# Variants of a nanobody against a tRNA-binding domain

The target was the tRNA-binding domain of the phenylalanine--tRNA ligase beta subunit from Thermotoga maritima.

Target sequence: FNVSGEIITARVIERFDHPASEKLIVCKVDTGKRIYTVITADKTVNEGDYVILALEGATLNNGLKIEPREFKGVISEGMLCSLEELGLEEKSDRVYRFPDPVELGVNVV

Starting nanobody, numbered sequentially along its chain: QLQLVESGGGLVQAGGSMRLSCAASRNTFGYEVGWHRQAPGKQRELVAKILEHVTSYADSVKGRFTISRDNTKNTVYLQMNSLKVEDTAVYYCAAEDVDTNDQYWGQGTQVTVSS

Computed backbone of the complex, before any changes:
Amino acid sequence: FNVSGEIITARVIERFDHPASEKLIVCKVDTGKRIYTVITADKTVNEGDYVILALEGATLNNGLKIEPREFKGVISEGMLCSLEELGLEEKSDRVYRFPDPVELGVNVV
Amino acid sequence: QLQLVESGGGLVQAGGSMRLSCAASRNTFGYEVGWHRQAPGKQRELVAKILEHVTSYADSVKGRFTISRDNTKNTVYLQMNSLKVEDTAVYYCAAEDVDTNDQYWGQGTQVTVSS
């Protein structure tokens, strides 16, 4: 499977618990041009983190195609990627975070 | 309807290793998938679970068991190392849809650890 589509650098600007699920958090994620609502199970994600956001139409290394999806009343507009989804690690246990600030909105594939 | 089929159980010597497989009928994205076990005369207990790349384990198996996922095969694995007689149980794969809370269970696979 190939990684393709809009997969870009972004920054988490808000992070709060999902109002209806103890397993999920809701992030507001800034790409430099637009802020997206993105849900993740990775509760280690915090405000200020620089992340990789896969948007609608992206295909990840595991064959997953990104589409908006509702989870208990909140629509997730994309996915925060680990290196596993990008094919850069065999296995990842967390959303990837850049060690230093990066330019936002830059396609990483 | 999500279907789950466990395999890989059997007889193993204490100190040995075994890998269980849980084959799902479709992609398990949006499901929390876990392994539970029930020993004779005991209540079923959670052993390990995975949601996306987030994992958790019962204290009794930490450091010995590893849950993992291969989304290209719609399969979740439980790697069991350093097995003890106390690990003898029927092991069940279960999945919970994180949107609906619907739960799905496999039929179970027997793991027997002999001394």

All structures and effects on binding described here were predicted by a model, and none was measured in a laboratory.

## D99K

D99K, in the binder's CDR3, ranked far worse than the starting design, which remained the reference. The aspartate had rested against target F71 and hydrogen-bonded with target K72. With lysine, the binder could not be placed reliably, so there were no new contacts to inspect. A positive charge close to K72 may have been repelled.

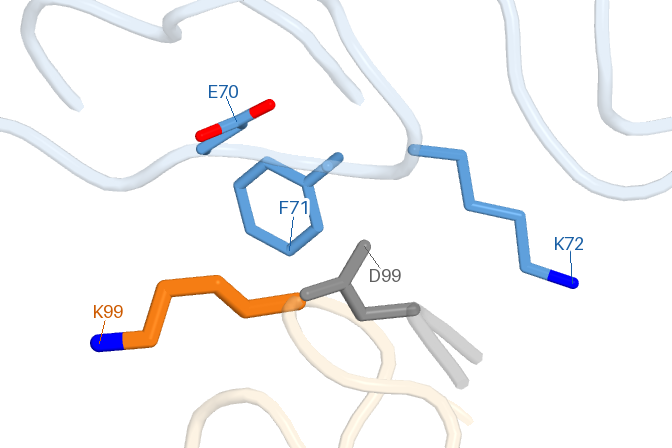
D99K beside target E70, F71 and K72, with the old side chain in gray, the new one in orange and target residues in blue. Here and below, any dashes link polar atoms that lie close in one sampled model; only those that persist from model to model count as bonds in the text.

## N101D

The CDR3 edit N101D scored above the reference and was carried forward. Asparagine had formed a hydrogen bond with target K72, whereas aspartate, similar in shape but negatively charged, formed a salt bridge with it. The backbone of binder D99 lost its hydrogen bond to that lysine, but the charge pairing apparently outweighed the loss.

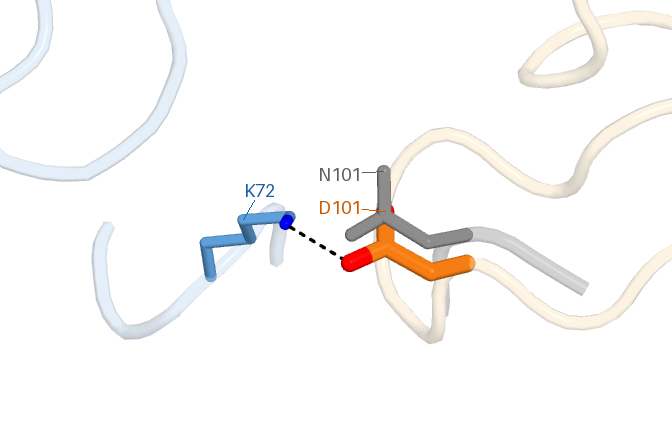
N101D shown with target K72.

## F29L

With F29L in CDR1, the design ranked worse than the new reference. Phenylalanine had lain against target L64, R69 and M79. Leucine kept the contacts with L64 and R69, including the hydrogen bond from its own backbone to R69, but no longer reached M79. The smaller side chain probably filled this largely hydrophobic patch less well.

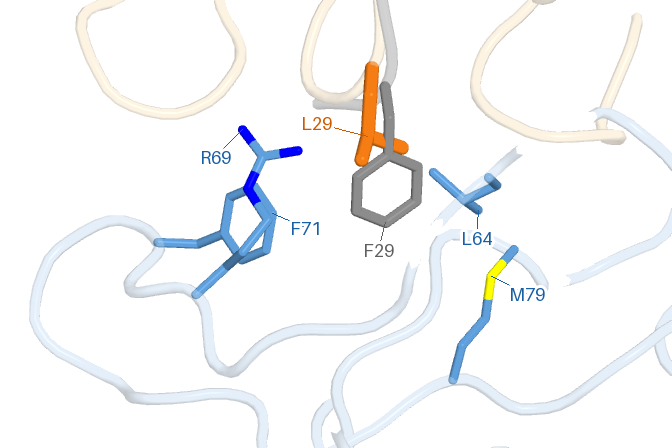
F29L among target L64, R69, F71 and M79.

## H53N

H53N, in CDR2, ranked about level with the reference and was not kept. Histidine had hydrogen-bonded to target S82 and E85 and touched D93. Asparagine stayed in contact with D93 but bonded to the backbone of target S92 instead. One set of polar interactions seems to have replaced another of similar worth.

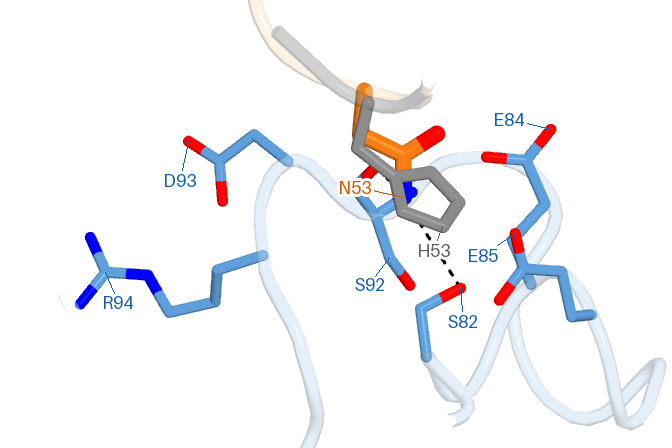
H53N with target S82, E85, S92, D93 and their neighbours.

## E52K/E96D

Together, E52K in CDR2 and E96D in CDR3 scored far below the reference. Binder E52 had hydrogen-bonded to target T40 and the backbone of A41, while binder E96 had formed a salt bridge with target K23. The variant gave no trustworthy complex. Lysine cannot accept hydrogen bonds as glutamate does, and aspartate may have been too short to reach K23, but the effects of the two edits could not be separated.

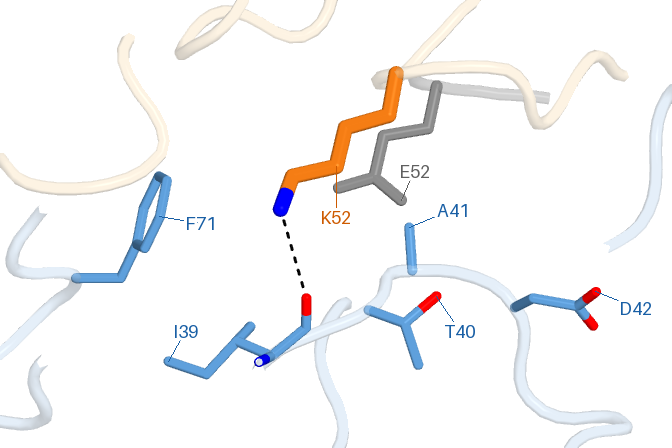
E52K near target I39, T40, A41, D42 and F71.

## H53Q

The H53Q variant ranked better and became the reference, with N101D retained. Like histidine, glutamine hydrogen-bonded to target E85 and touched D93. It exchanged the hydrogen bond to target S82 for one to the backbone of L80, and it also met R94. Glutamine carries the same amide as asparagine on a longer arm, so reach may explain why it helped where asparagine had made little difference.

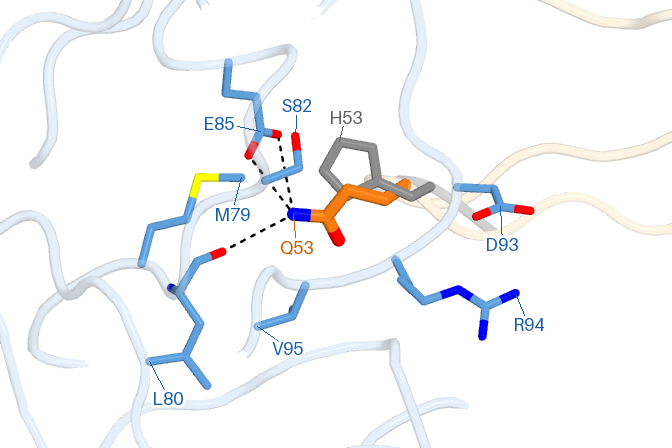
H53Q amid target residues including L80, S82, E85, D93 and R94.

## G30F/V98E

Combining G30F in CDR1 with V98E in CDR3 gave a variant that scored above the reference, and both edits joined N101D and H53Q in the new one. Glycine had only grazed target R69 and F71, whereas phenylalanine settled against both and against L64. Glutamate preserved valine's contact with target F71 and added a salt bridge to K23. The backbone of binder F29 lost its hydrogen bond to target R69. Fuller hydrophobic coverage and the added charge pair were both plausible gains, but neither edit was tested alone.

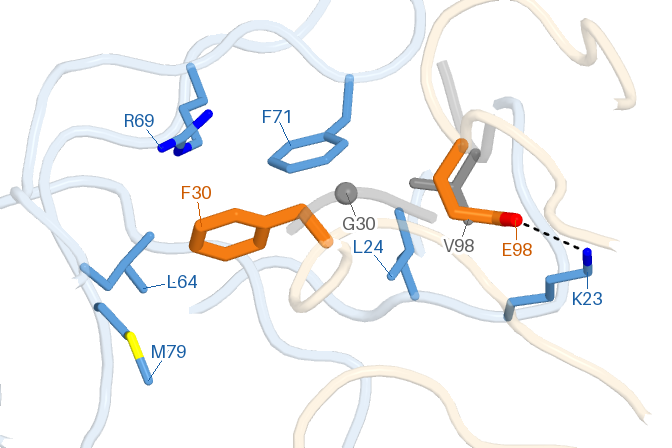
G30F and V98E with target K23, L24, L64, R69, F71 and M79.

## F29T

F29T ranked far worse than this reference. The phenylalanine ring had spanned target L64, M79 and E85, of which threonine touched only L64. Binder Q53 also lost its hydrogen bond to the backbone of target L80. A small polar side chain probably left much of the patch uncovered and may have unsettled CDR2 nearby.

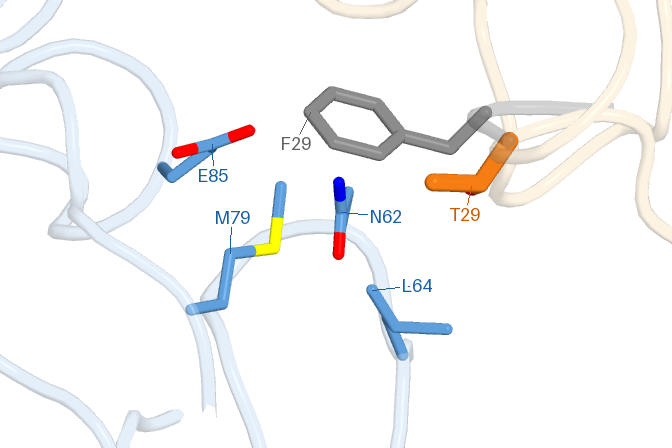
F29T beside target N62, L64, M79 and E85.

## E32W/Q53N

The pair E32W/Q53N, in CDR1 and CDR2, scored far below the reference. Binder E32 had made a salt bridge with target K23, and binder Q53 had hydrogen-bonded to target E85 and the L80 backbone. No dependable arrangement was predicted for the variant. Asparagine at position 53 had earlier matched histidine, so it probably cost something relative to glutamine. The size of the drop suggested that a bulky, uncharged tryptophan beside K23 also hurt, though no variant isolated that edit.

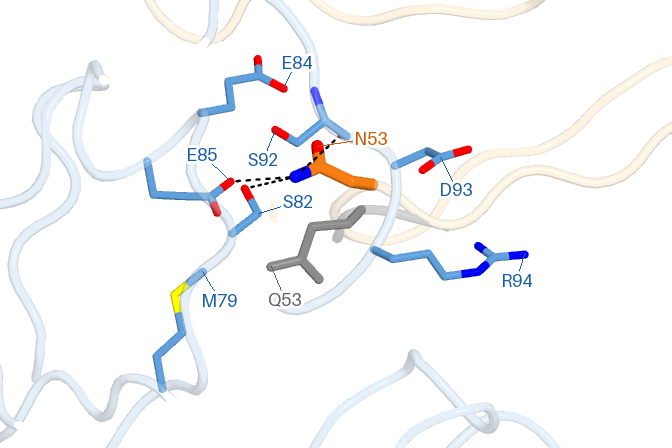
Q53N with target residues including S82, E85, S92, D93 and R94.

## N27R/D101N

N27R in CDR1, paired with the reversion D101N, ranked worse than the reference. Binder N27 had only skimmed target N62 and L64, while arginine lay against L64 and hydrogen-bonded to the backbones of N62 and G63. At binder position 101, the salt bridge to target K72 went back to a hydrogen bond. Since aspartate there had helped on its own, its removal was the likely cost, and any benefit from arginine did not make up for it.

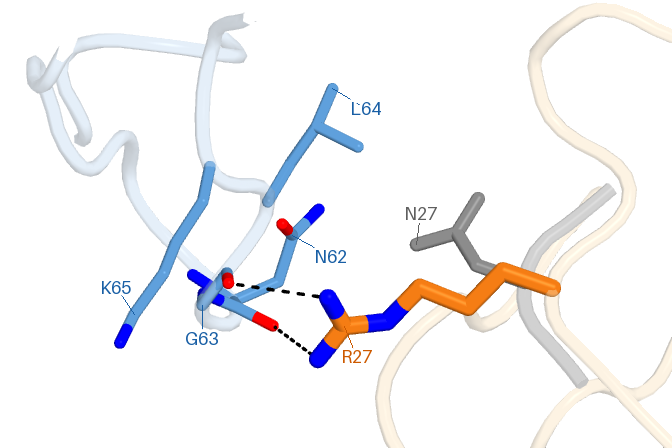
N27R alongside target N62, G63, L64 and K65.

## E52D

The conservative edit E52D scored below the reference. Glutamate and aspartate both touched target A41 and hydrogen-bonded to its backbone, so the contacts did not explain the difference. The shorter side chain may have made the same bond with poorer geometry.

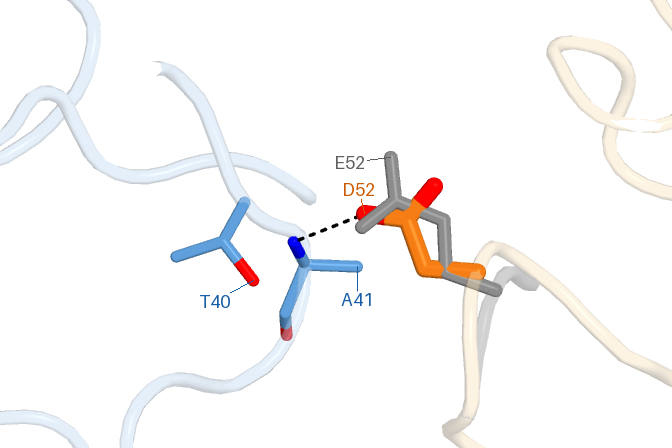
E52D next to target T40 and A41.

## F30L/Q53I

The variant carrying F30L/Q53I ranked worse than the reference. At binder position 30, leucine held on to target R69 and F71 but lost L64. At position 53, isoleucine still touched target D93 and R94, but it gave up the contact with S82 and the hydrogen bonds to E85 and the L80 backbone. The reduced hydrophobic coverage, the missing polar bonds or both could have been responsible.

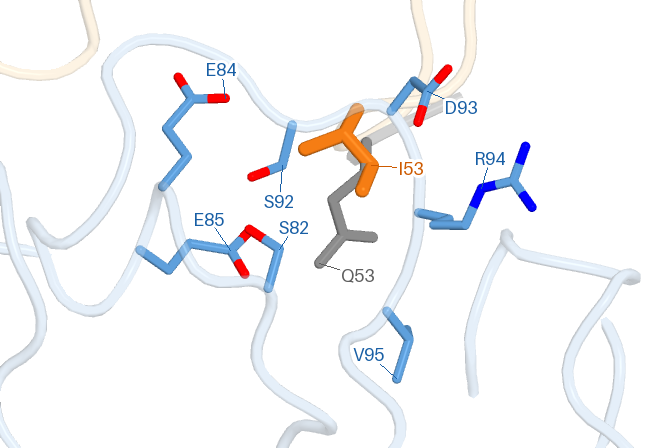
Q53I among target residues including S82, E85, D93 and R94.

## F29Y

F29Y scored below the reference. Tyrosine kept the ring's contacts with target L64 and M79 and made a hydrogen bond to E85, while binder E52 gained one to target T40. However, binder Q53 lost its bond to the target L80 backbone and its contact with S82, and binder V54 parted from target D42. Accommodating the hydroxyl seems to have shifted CDR2 at a cost greater than the new bonds repaid.

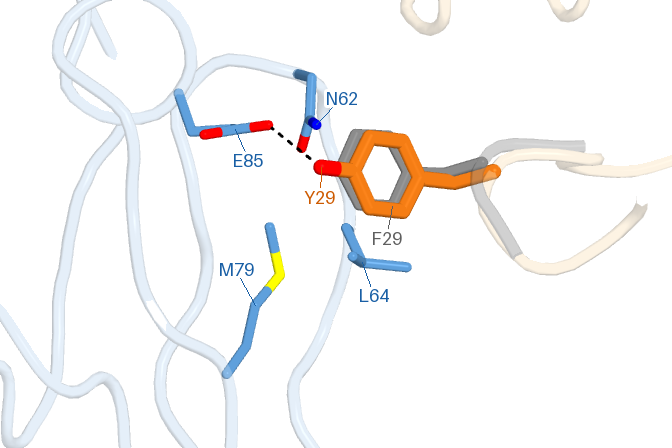
F29Y shown with target N62, L64, M79 and E85.

## D99M

With D99M, the design ranked worse than the reference. Aspartate had touched target E70 and F71 and hydrogen-bonded to the backbone of K72. Methionine lay against target R69 and F71 without that bond. Nonpolar contact was apparently a poor substitute for a well-placed hydrogen bond acceptor.

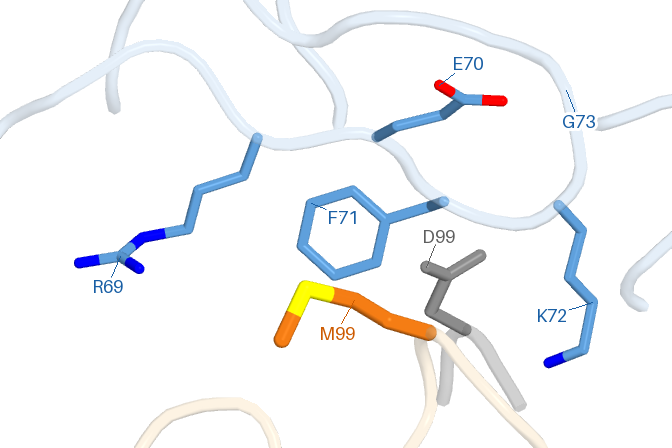
D99M along the target segment from R69 to G73.

## D99P

D99P scored far below the reference. Of the aspartate's partners, proline retained only target F71, and binder T72, in the framework, lost contact with target N62. Besides removing the bond to the target K72 backbone, proline restricts the shape of its own backbone and may have distorted CDR3.

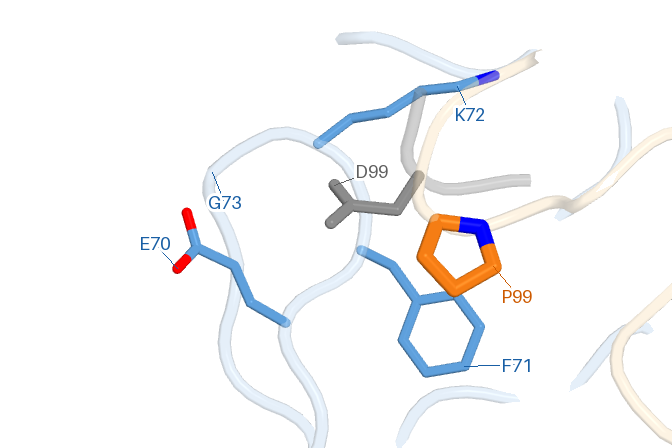
D99P beside target E70, F71, K72 and G73.

## Q53S

The Q53S variant ranked far worse than the reference. Glutamine had hydrogen-bonded to target E85 and the L80 backbone, whereas serine made only glancing contact with S82, E85, S92, D93 and R94. Binder T72 again separated from target N62. Serine is polar, but it was probably too short to engage this site.

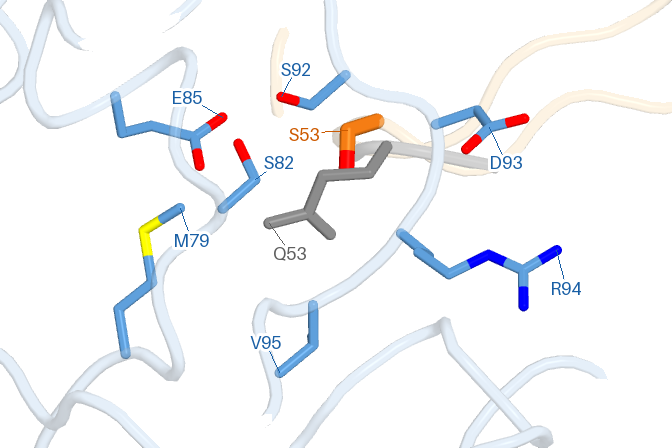
Q53S with target residues including S82, E85, S92, D93 and R94.

## D99S

D99S scored below the reference. Serine merely brushed target E70, F71 and K72 and lacked aspartate's hydrogen bond to the K72 backbone. Methionine and proline had lacked it too, which supported the inference that this bond mattered.

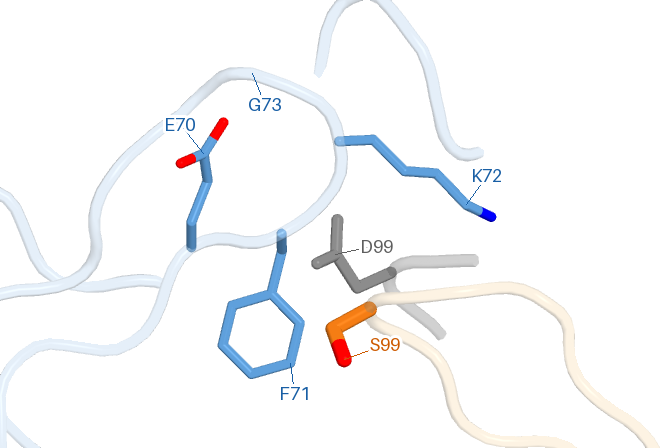
D99S near target E70, F71, K72 and G73.

## G30F/H53Q/V98E/N101D

The best design overall carried G30F/H53Q/V98E/N101D. It ranked far better than the starting nanobody, and its interface was predicted with confidence.

Final sequence: QLQLVESGGGLVQAGGSMRLSCAASRNTFFYEVGWHRQAPGKQRELVAKILEQVTSYADSVKGRFTISRDNTKNTVYLQMNSLKVEDTAVYYCAAEDEDTDDQYWGQGTQVTVSS

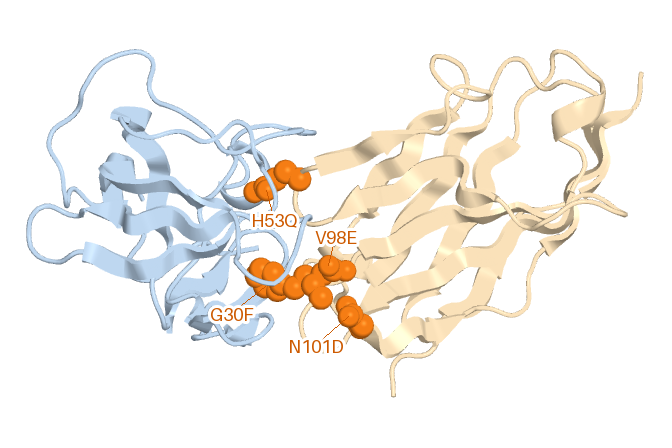
The whole final complex, with the target in pale blue, the binder in pale orange and the side chains that differ from the start as orange spheres.

## What the predictions favored

The predictions favored acidic side chains facing the target's lysines. Binder E32, E96 and E98 formed salt bridges with target K23, and binder D101 with target K72, although only position 101 was tested alone. Aspartate at binder position 99, bonded to the target K72 backbone, ranked above every replacement tried.

The target patch around L64, F71 and M79 favored phenylalanine at binder position 29, where leucine, threonine and tyrosine all ranked worse. Phenylalanine probably suited position 30 as well, though that evidence came from paired edits.

In CDR2, the preference was for polar side chains with enough reach: glutamate at 52 for the target A41 backbone, and glutamine at 53 for target E85 and the L80 backbone. Binder L51, V54, N71 and T72 also touched the target but were never varied.

For predicted binding, the changes to avoid most were lysine or proline at 99, threonine at 29 and serine at 53, along with the pairs E52K/E96D and E32W/Q53N. More broadly, the predictions favored matching both the chemistry and the length of a side chain to its site, without disturbing the contacts of its neighbours.